# Minibinder design against a DUF2624 family protein from Oceanobacillus

Target sequence: MSVILKEIIKNKMKQLRKEELLYYSNQYGITLTETEAKHILKYIHENDFDIFSLQEIDKLHKKIAEITNHATANKAKNLFLQIITAYGLENYFQ

Starting binder sequence: SDEIERELEELINVLEPSRPPVFARIRAFIAELDDDDDDDDDDDDDDDDGNRAARIFALLIAVFYMKLIDIAKELLREVRRLNNQ

Co-folded model of the target and the binder:
């Protein structure tokens, strides 16, 4: 995928609004508190989050391991890897 | 440009058919966390924080996936408008 398209998608992802986040979570039946929604948006907005970066995913994995344990963090990482493989998204990640 | 249009079409064609199985995987992950309530014996505050972090991660994956589809569709409409003027 072209670098230009990746940058456009990344910038639009940063424009995620609280209303959109709550809409998506509700569609999946995931209840999200106001505090959780605020923290998620703050993380996306402040970190110039590159969703196509394996380094960013590794940072999230390490943060989950610090808060929980390695078994839970490994399950979360495996979920992500299964999703990108199932979609054939490997071409978008370094 | 035609290259960007084709990349967007390919992306959408991959993401749309896989939506139900990805959704099922995310919900199964969340349900697995909820079913491990056997830790109630030691469940003060630490286990709640850990399960919440894992649920937030699963939600981020879900949000990323849903927003990506919407962005790709929006961009495809714009590129087609410019290309087909």
């Amino acid at each position: 995928m072209s670098v230009i398209l990746k940058e456009i998608i990344k910038n639009k992802m940063k424009q995620l609004r609280k209303e959109e986040l709550l809409y998506y979570s509700n569609q999946y039946g995931i209840t999200l508190t106001e505090t959780e929604a605020k923290h998620i948006l703050k993380y996306i907005h402040e970190n110039d989050f590159d969703i196509f970066s394996l380094q960013e995913i590794d940072k999230l994995h390490k943060k989950i391991a610090e808060i929980t344990n390695h078994a839970t963090a490994n399950k979360a990482k495996n979920l992500f890897l299964q999703i990108i493989t199932a979609y054939g998204l490997e071409n978008y990640f370094q | 440009s035609d290259e960007i249009e084709r990349e967007l079409e390919e992306l959408i064609n991959v993401l749309e058919p896989s939506r139900p199985p990805v959704f099922a995987r995310i919900r199964a992950f969340i349900a697995e966390l909820d079913d491990d309530d056997d830790d109630d014996d030691d469940d003060d505050d630490d286990d709640d924080d850990g399960n919440r972090a894992a649920r937030i991660f699963a939600l981020l994956i879900a949000v990323f996936y849903m927003k990506l589809i919407d962005i790709a569709k929006e961009l495809l409409r714009e590129v087609r408008r410019l290309n087909n003027q």

Every structure and outcome here is a computed prediction, and nothing has been measured.

## Trial 1: D49N/R55Q

D49N/R55Q is superior to the starting design by the score. Neither original residue, both on binder helix 2, keeps a steady contact, and their neutral replacements only graze target T68 and I30, respectively. Elsewhere, binder F64 gains packing against target I44 and F49, so the benefit may be indirect. This design becomes the template, the running best on which further mutations are made.

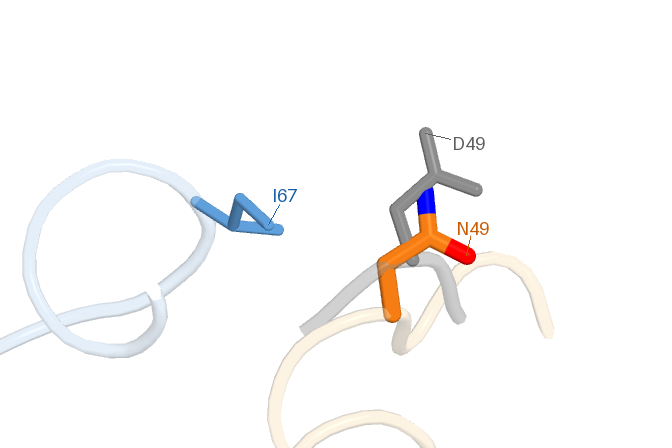
D49N near target I67, with the old side chain in gray, the new one in orange and the target in blue. The close-ups each come from a single predicted structure, whose polar contacts are dashed; the text goes by what most predictions agree on, which may be fewer bonds.

## Trial 2: F23Y/F29Y/K67I

By the score, F23Y/F29Y/K67I is inferior to the template and is dropped. The two new tyrosines on helix 1 form hydrogen bonds to the target backbone at Q27 and A76. On helix 2, isoleucine 67 packs against target M13, L16 and Y24 but cannot keep the lysine's salt bridge to target E20. The lost charge pair is a plausible cause, though it is not isolated.

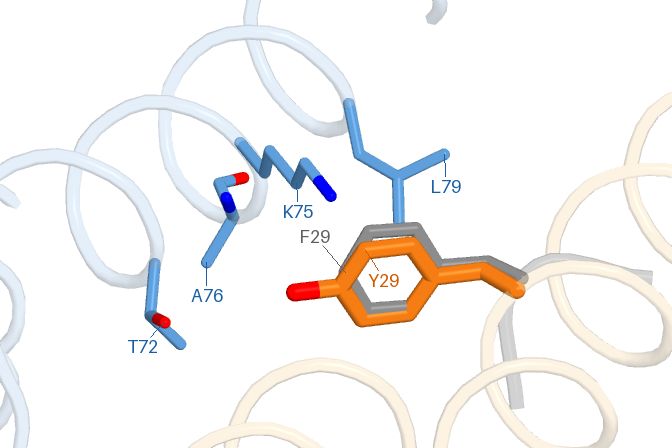
F29Y with target T72, K75, A76 and L79.

## Trial 3: S18N/G50A/I61L

S18N/G50A/I61L proves superior by the score and becomes the template. Binder position 18 stays against target Y87. On helix 2, the added methyl of A50 turns glancing contact with target T68 and T72 into packing, and L61 reaches target L79 as well as F80. A closer nonpolar fit may explain the gain, but no single mutation can take the credit.

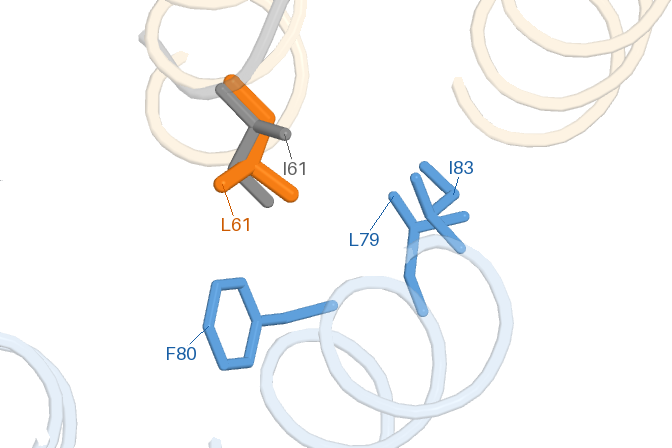
I61L with target L79, F80 and I83.

## Trial 4: E7Y/R52Q

E7Y/R52Q is far inferior by the score. In the template, binder E7 on helix 1 hydrogen-bonds to target S2, while binder R52 on helix 2 bonds to the backbone of target T31 and pairs with target E36. The mutant cannot be placed reliably on the target, so its contacts are unknown. Removing two polar anchors at once may be responsible, and the template keeps both.

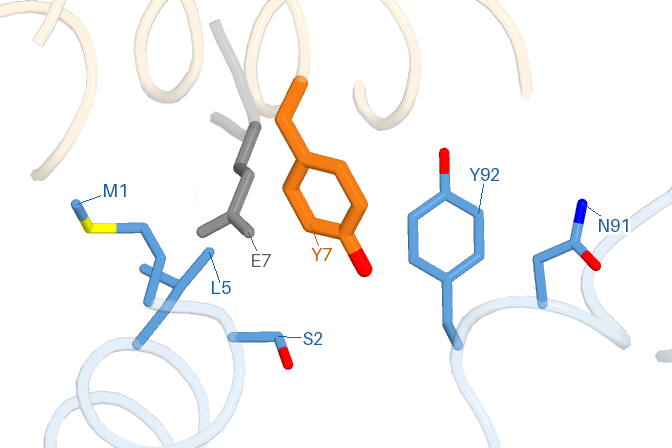
E7Y with target M1, S2, L5, N91 and Y92.

## Trial 5: R52I/F57Y

R52I/F57Y comes out inferior by the score and is not kept. Isoleucine 52 makes no lasting contact, giving up the arginine's links to target I30, T31 and E36. Tyrosine 57, also on helix 2, gains a hydrogen bond to target H61 but leaves target F80. Either the missing salt bridge or a hydroxyl in largely nonpolar surroundings could account for the decline.

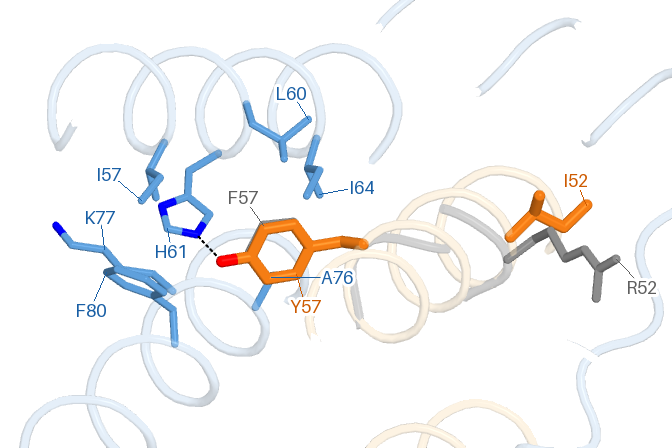
F57Y and R52I, with target residues including L60, H61, I64 and F80.

## Trial 6: L11R/A50L/A53G

With L11R/A50L/A53G, the design is far inferior by the score, and the template stands. On helix 1, arginine 11 trades packing against target Y92 for a hydrogen bond to the backbone of target G88, and binder E7 loses its bonds to target S2. Leucine 50 shifts from target T68 and T72 to I67. Glycine 53 loses a faint contact and may also destabilize helix 2.

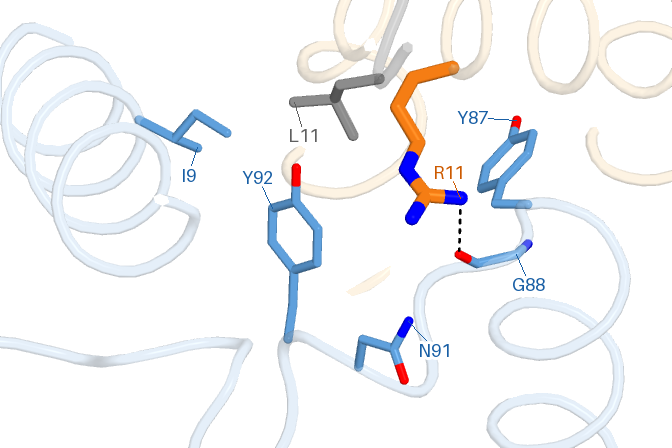
L11R with target I9, Y87, G88, N91 and Y92.

## Trial 7: I26L/F29Y/L75Y

I26L/F29Y/L75Y is about level with the template by the score and is not adopted. Tyrosine 29 adds a hydrogen bond to the backbone of target A76. Leucine 26 keeps target I83 but loses Y28, and tyrosine 75, on helix 2, keeps target I8 but loses K12. The changes may cancel, or each may matter little.

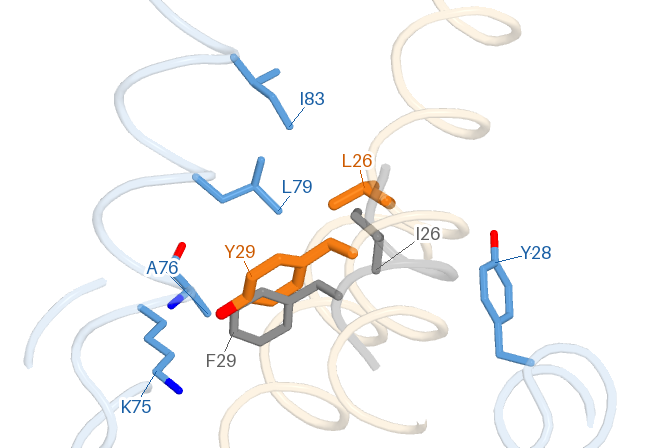
F29Y and I26L with target Y28, K75, A76, L79 and I83.

## Trial 8: F23L/K67R

By the score, F23L/K67R is superior, and it becomes the template. Arginine 67 retains the lysine's packing against target M13 and its salt bridge to E20, and adds contact with target L16 and a hydrogen bond to the backbone of K12. Its longer reach and extra donors seem to suit a site offering both a carboxylate and a carbonyl. Leucine 23 gives up most of the phenylalanine's contact with target Q27 and Y28. The contacts point to K67R, but the mutations are not tested separately.

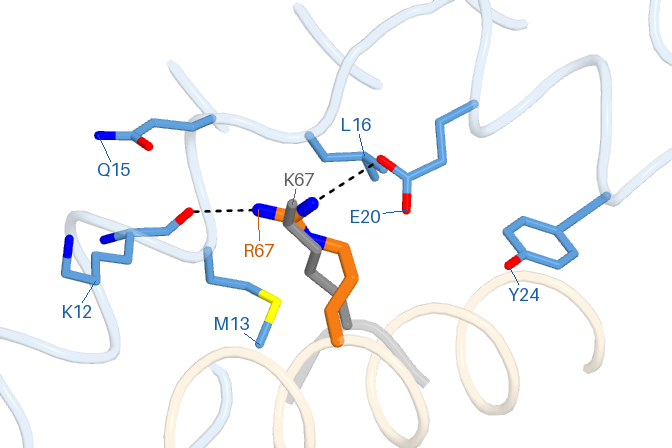
K67R with target K12, M13, L16 and E20 among the residues shown.

## Trial 9: L11F/A58L/L59V

L11F/A58L/L59V is far inferior by the score and is discarded. Phenylalanine 11 touches target M1 as well as Y92, and leucine 58 firms up a light contact with target L79. However, the shorter valine 59 no longer reaches target Y24, and binder F29 loses target K75 and A76. Added bulk in one place and a gap in another may disturb how the helices sit.

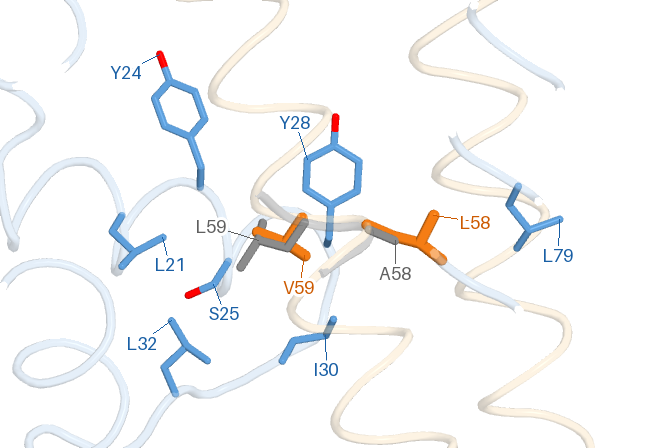
L59V and A58L, with target residues including Y24, S25, Y28, I30 and L79.

## Trial 10: R52F/L60M

R52F/L60M is far inferior by the score, leaving the template unchanged. Phenylalanine 52 lies against target I30, L32 and E36, but a ring cannot supply the arginine's salt bridge or backbone hydrogen bond. Methionine 60 keeps target L21 and I40 while losing target L60 and I64. Both the polar and the hydrophobic losses could contribute.

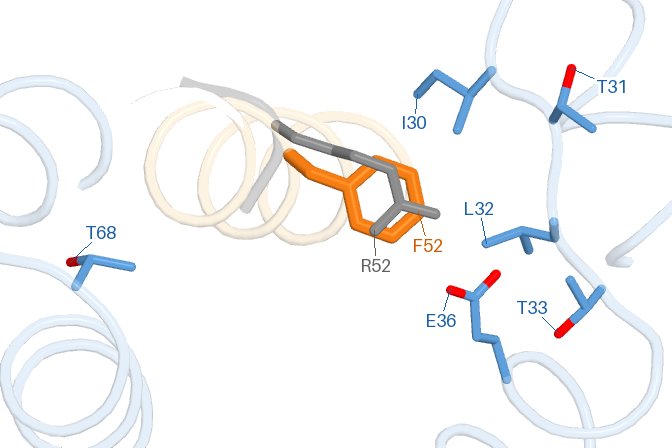
R52F with target I30, T31, L32, T33, E36 and T68.

## Trial 11: L11Q/N49T/A62N

The score marks L11Q/N49T/A62N as far inferior, and it is set aside. Glutamine 11 stays against target Y92 and adds a hydrogen bond to it, while threonine 49 loses the asparagine's bond to target H70. Asparagine 62 only brushes target Y28, where alanine packs. Amides are costly to strip of water, which may make them poor substitutes at binder positions 11 and 62.

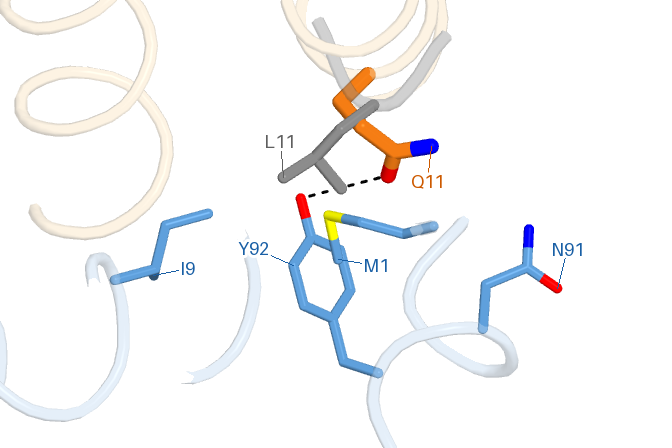
L11Q with target M1, I9, N91 and Y92.

## Trial 12: I4M/L8W/L59T

I4M/L8W/L59T turns out far inferior by the score and is not carried forward. Methionine 4 loses a marginal contact, while tryptophan 8 spreads from target L5 onto I8 and I9. Threonine 59 loses the leucine's packing against target Y24 and Y28. As with valine, a short, beta-branched side chain seems unable to fill this aromatic site, although other mutations accompany both.

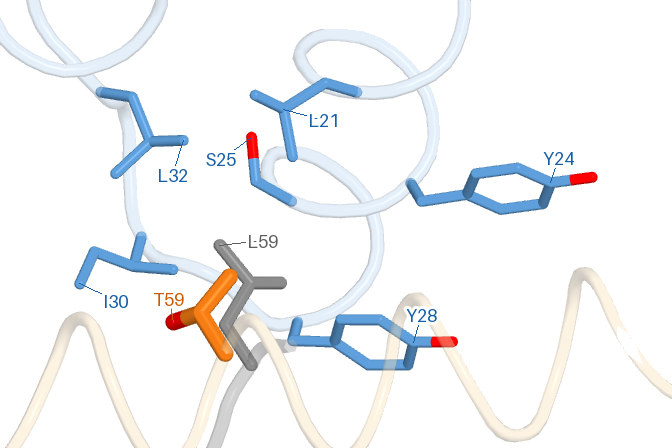
L59T with target L21, Y24, S25, Y28, I30 and L32.

## Trial 13: N18W/L68F

By the score, N18W/L68F is far inferior, so the template holds. Tryptophan 18 meets target Y87, as asparagine does. Phenylalanine 68, on helix 2, keeps target I9, I51 and F52 but loses M13, and binder I56 loses target L32 and I64. A rigid ring may fit this pocket less well than leucine, though the contacts only partly explain so large a drop.

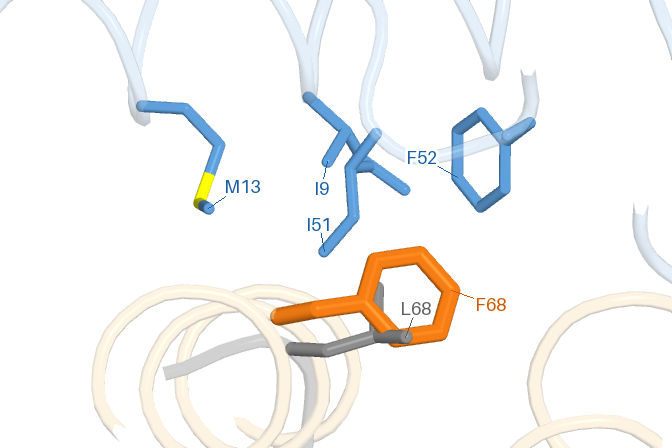
L68F with target I9, M13, I51 and F52.

## Trial 14: L8F/L11I

L8F/L11I is inferior by the score and is dropped. Phenylalanine 8 still rests on target L5, and isoleucine 11 keeps target Y92 while adding M1. Neighboring binder E7 loses its packing against target M1 and S2, which suggests that this end of helix 1 is sensitive to side-chain shape.

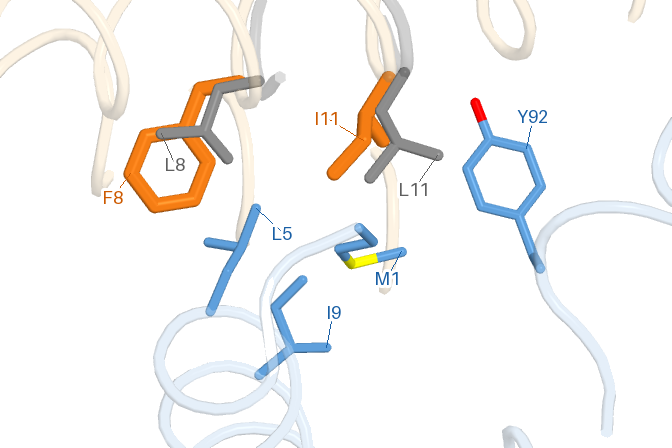
L11I and L8F with target M1, L5, I9 and Y92.

## Trial 15: L11W/A54I

The L11W/A54I design is far inferior by the score and is not kept. Tryptophan 11 extends beyond target Y92 to M1, I9 and F52. Isoleucine 54 packs against target T72, K75 and A76, a stretch that alanine hardly reaches. Meanwhile, binder E7, F29 and N49 each lose packing, so the larger side chains may gain their contacts by displacing others.

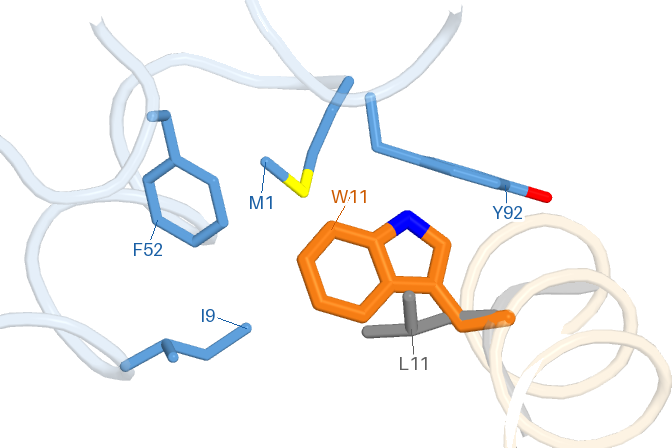
L11W with target M1, I9, F52 and Y92.

## Trial 16: E10M/F57Y/R67E

E10M/F57Y/R67E is far inferior by the score, and the template stays. Glutamate 67 hydrogen-bonds to target Y24 but forfeits the arginine's links to target K12, L16 and E20. Placing a negative charge near that target glutamate is a likely penalty. Tyrosine 57 again bonds to target H61 in an inferior design, and methionine 10 loses a slight touch on target Y92.

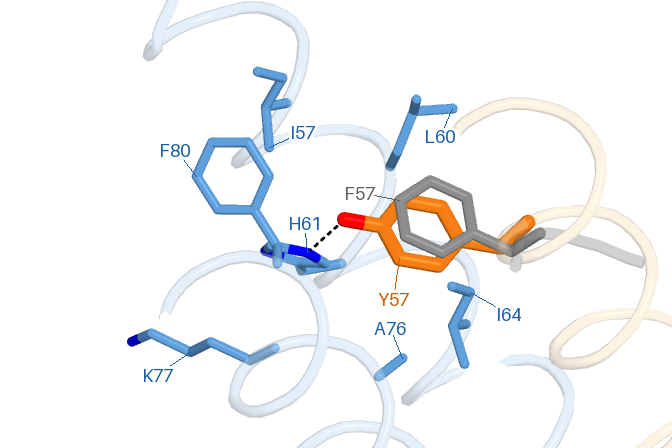
F57Y, with target residues including L60, H61, I64 and A76.

## Trial 17: L23M/M66Q

L23M/M66Q is inferior by the score and is not adopted. Binder position 23 still skims target Y28, and position 66 still packs against target Y24. Binder E74 even gains a salt bridge to target K12, so the contacts do not explain this result.

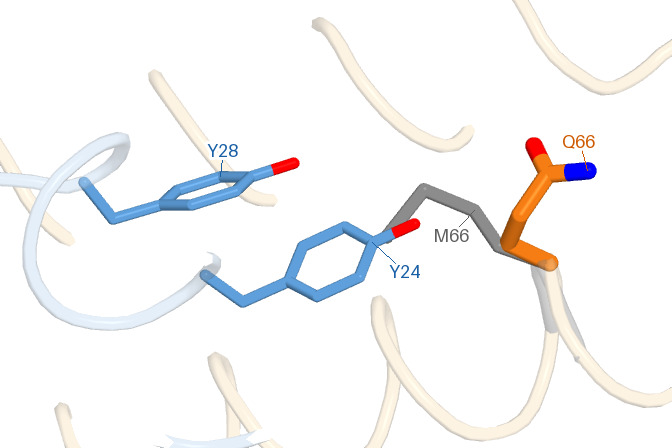
M66Q with target Y24 and Y28.

## The best design: S18N/F23L/D49N/G50A/R55Q/I61L/K67R

The template from trial 8, which includes the mutations of trials 1 and 3, is the best overall. It is far superior to the start by the score, and its interface is predicted with confidence.

Final binder sequence: SDEIERELEELINVLEPNRPPVLARIRAFIAELDDDDDDDDDDDDDDDNANRAAQIFALLLAVFYMRLIDIAKELLREVRRLNNQ

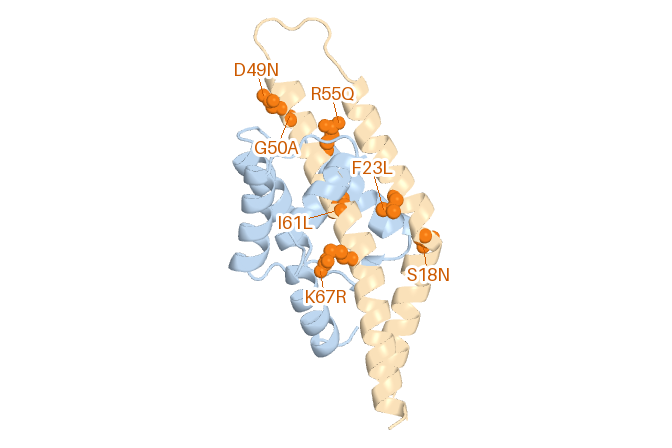
The final complex, with the target in pale blue, the binder in pale orange and the mutated side chains as orange spheres.

## What the predictions favor

The predictions favor a hydrophobic face on binder helix 2, formed by I56, F57, L59, L60, L61, V63, F64, L68 and I71. Leucine appears suited to position 59, against target Y24 and Y28, and to position 68, against target I9, M13, I51 and F52. Two binder arginines flank the center of this face, R52 pairing with target E36 and R67 with target E20, and each also bonds to the target backbone. Binder N49 adds a neutral hydrogen bond to target H70.

On helix 1, the favored residues are E7 at target S2, and leucines 8 and 11 at target L5 and Y92. Nonpolar binder V22, I26 and F29 cover the target patch around L79, I83 and Y87.

Because mutations always come in groups, the cautions are inferences. The predictions disfavor removing the positive charge at binder position 52 or 67, shortening L59, replacing L11, adding a hydroxyl to F57, putting aromatic rings at 8 or 68, and enlarging the alanines at 50, 54, 58 and 62. An extra contact or hydrogen bond is not, by itself, a sign of better predicted binding.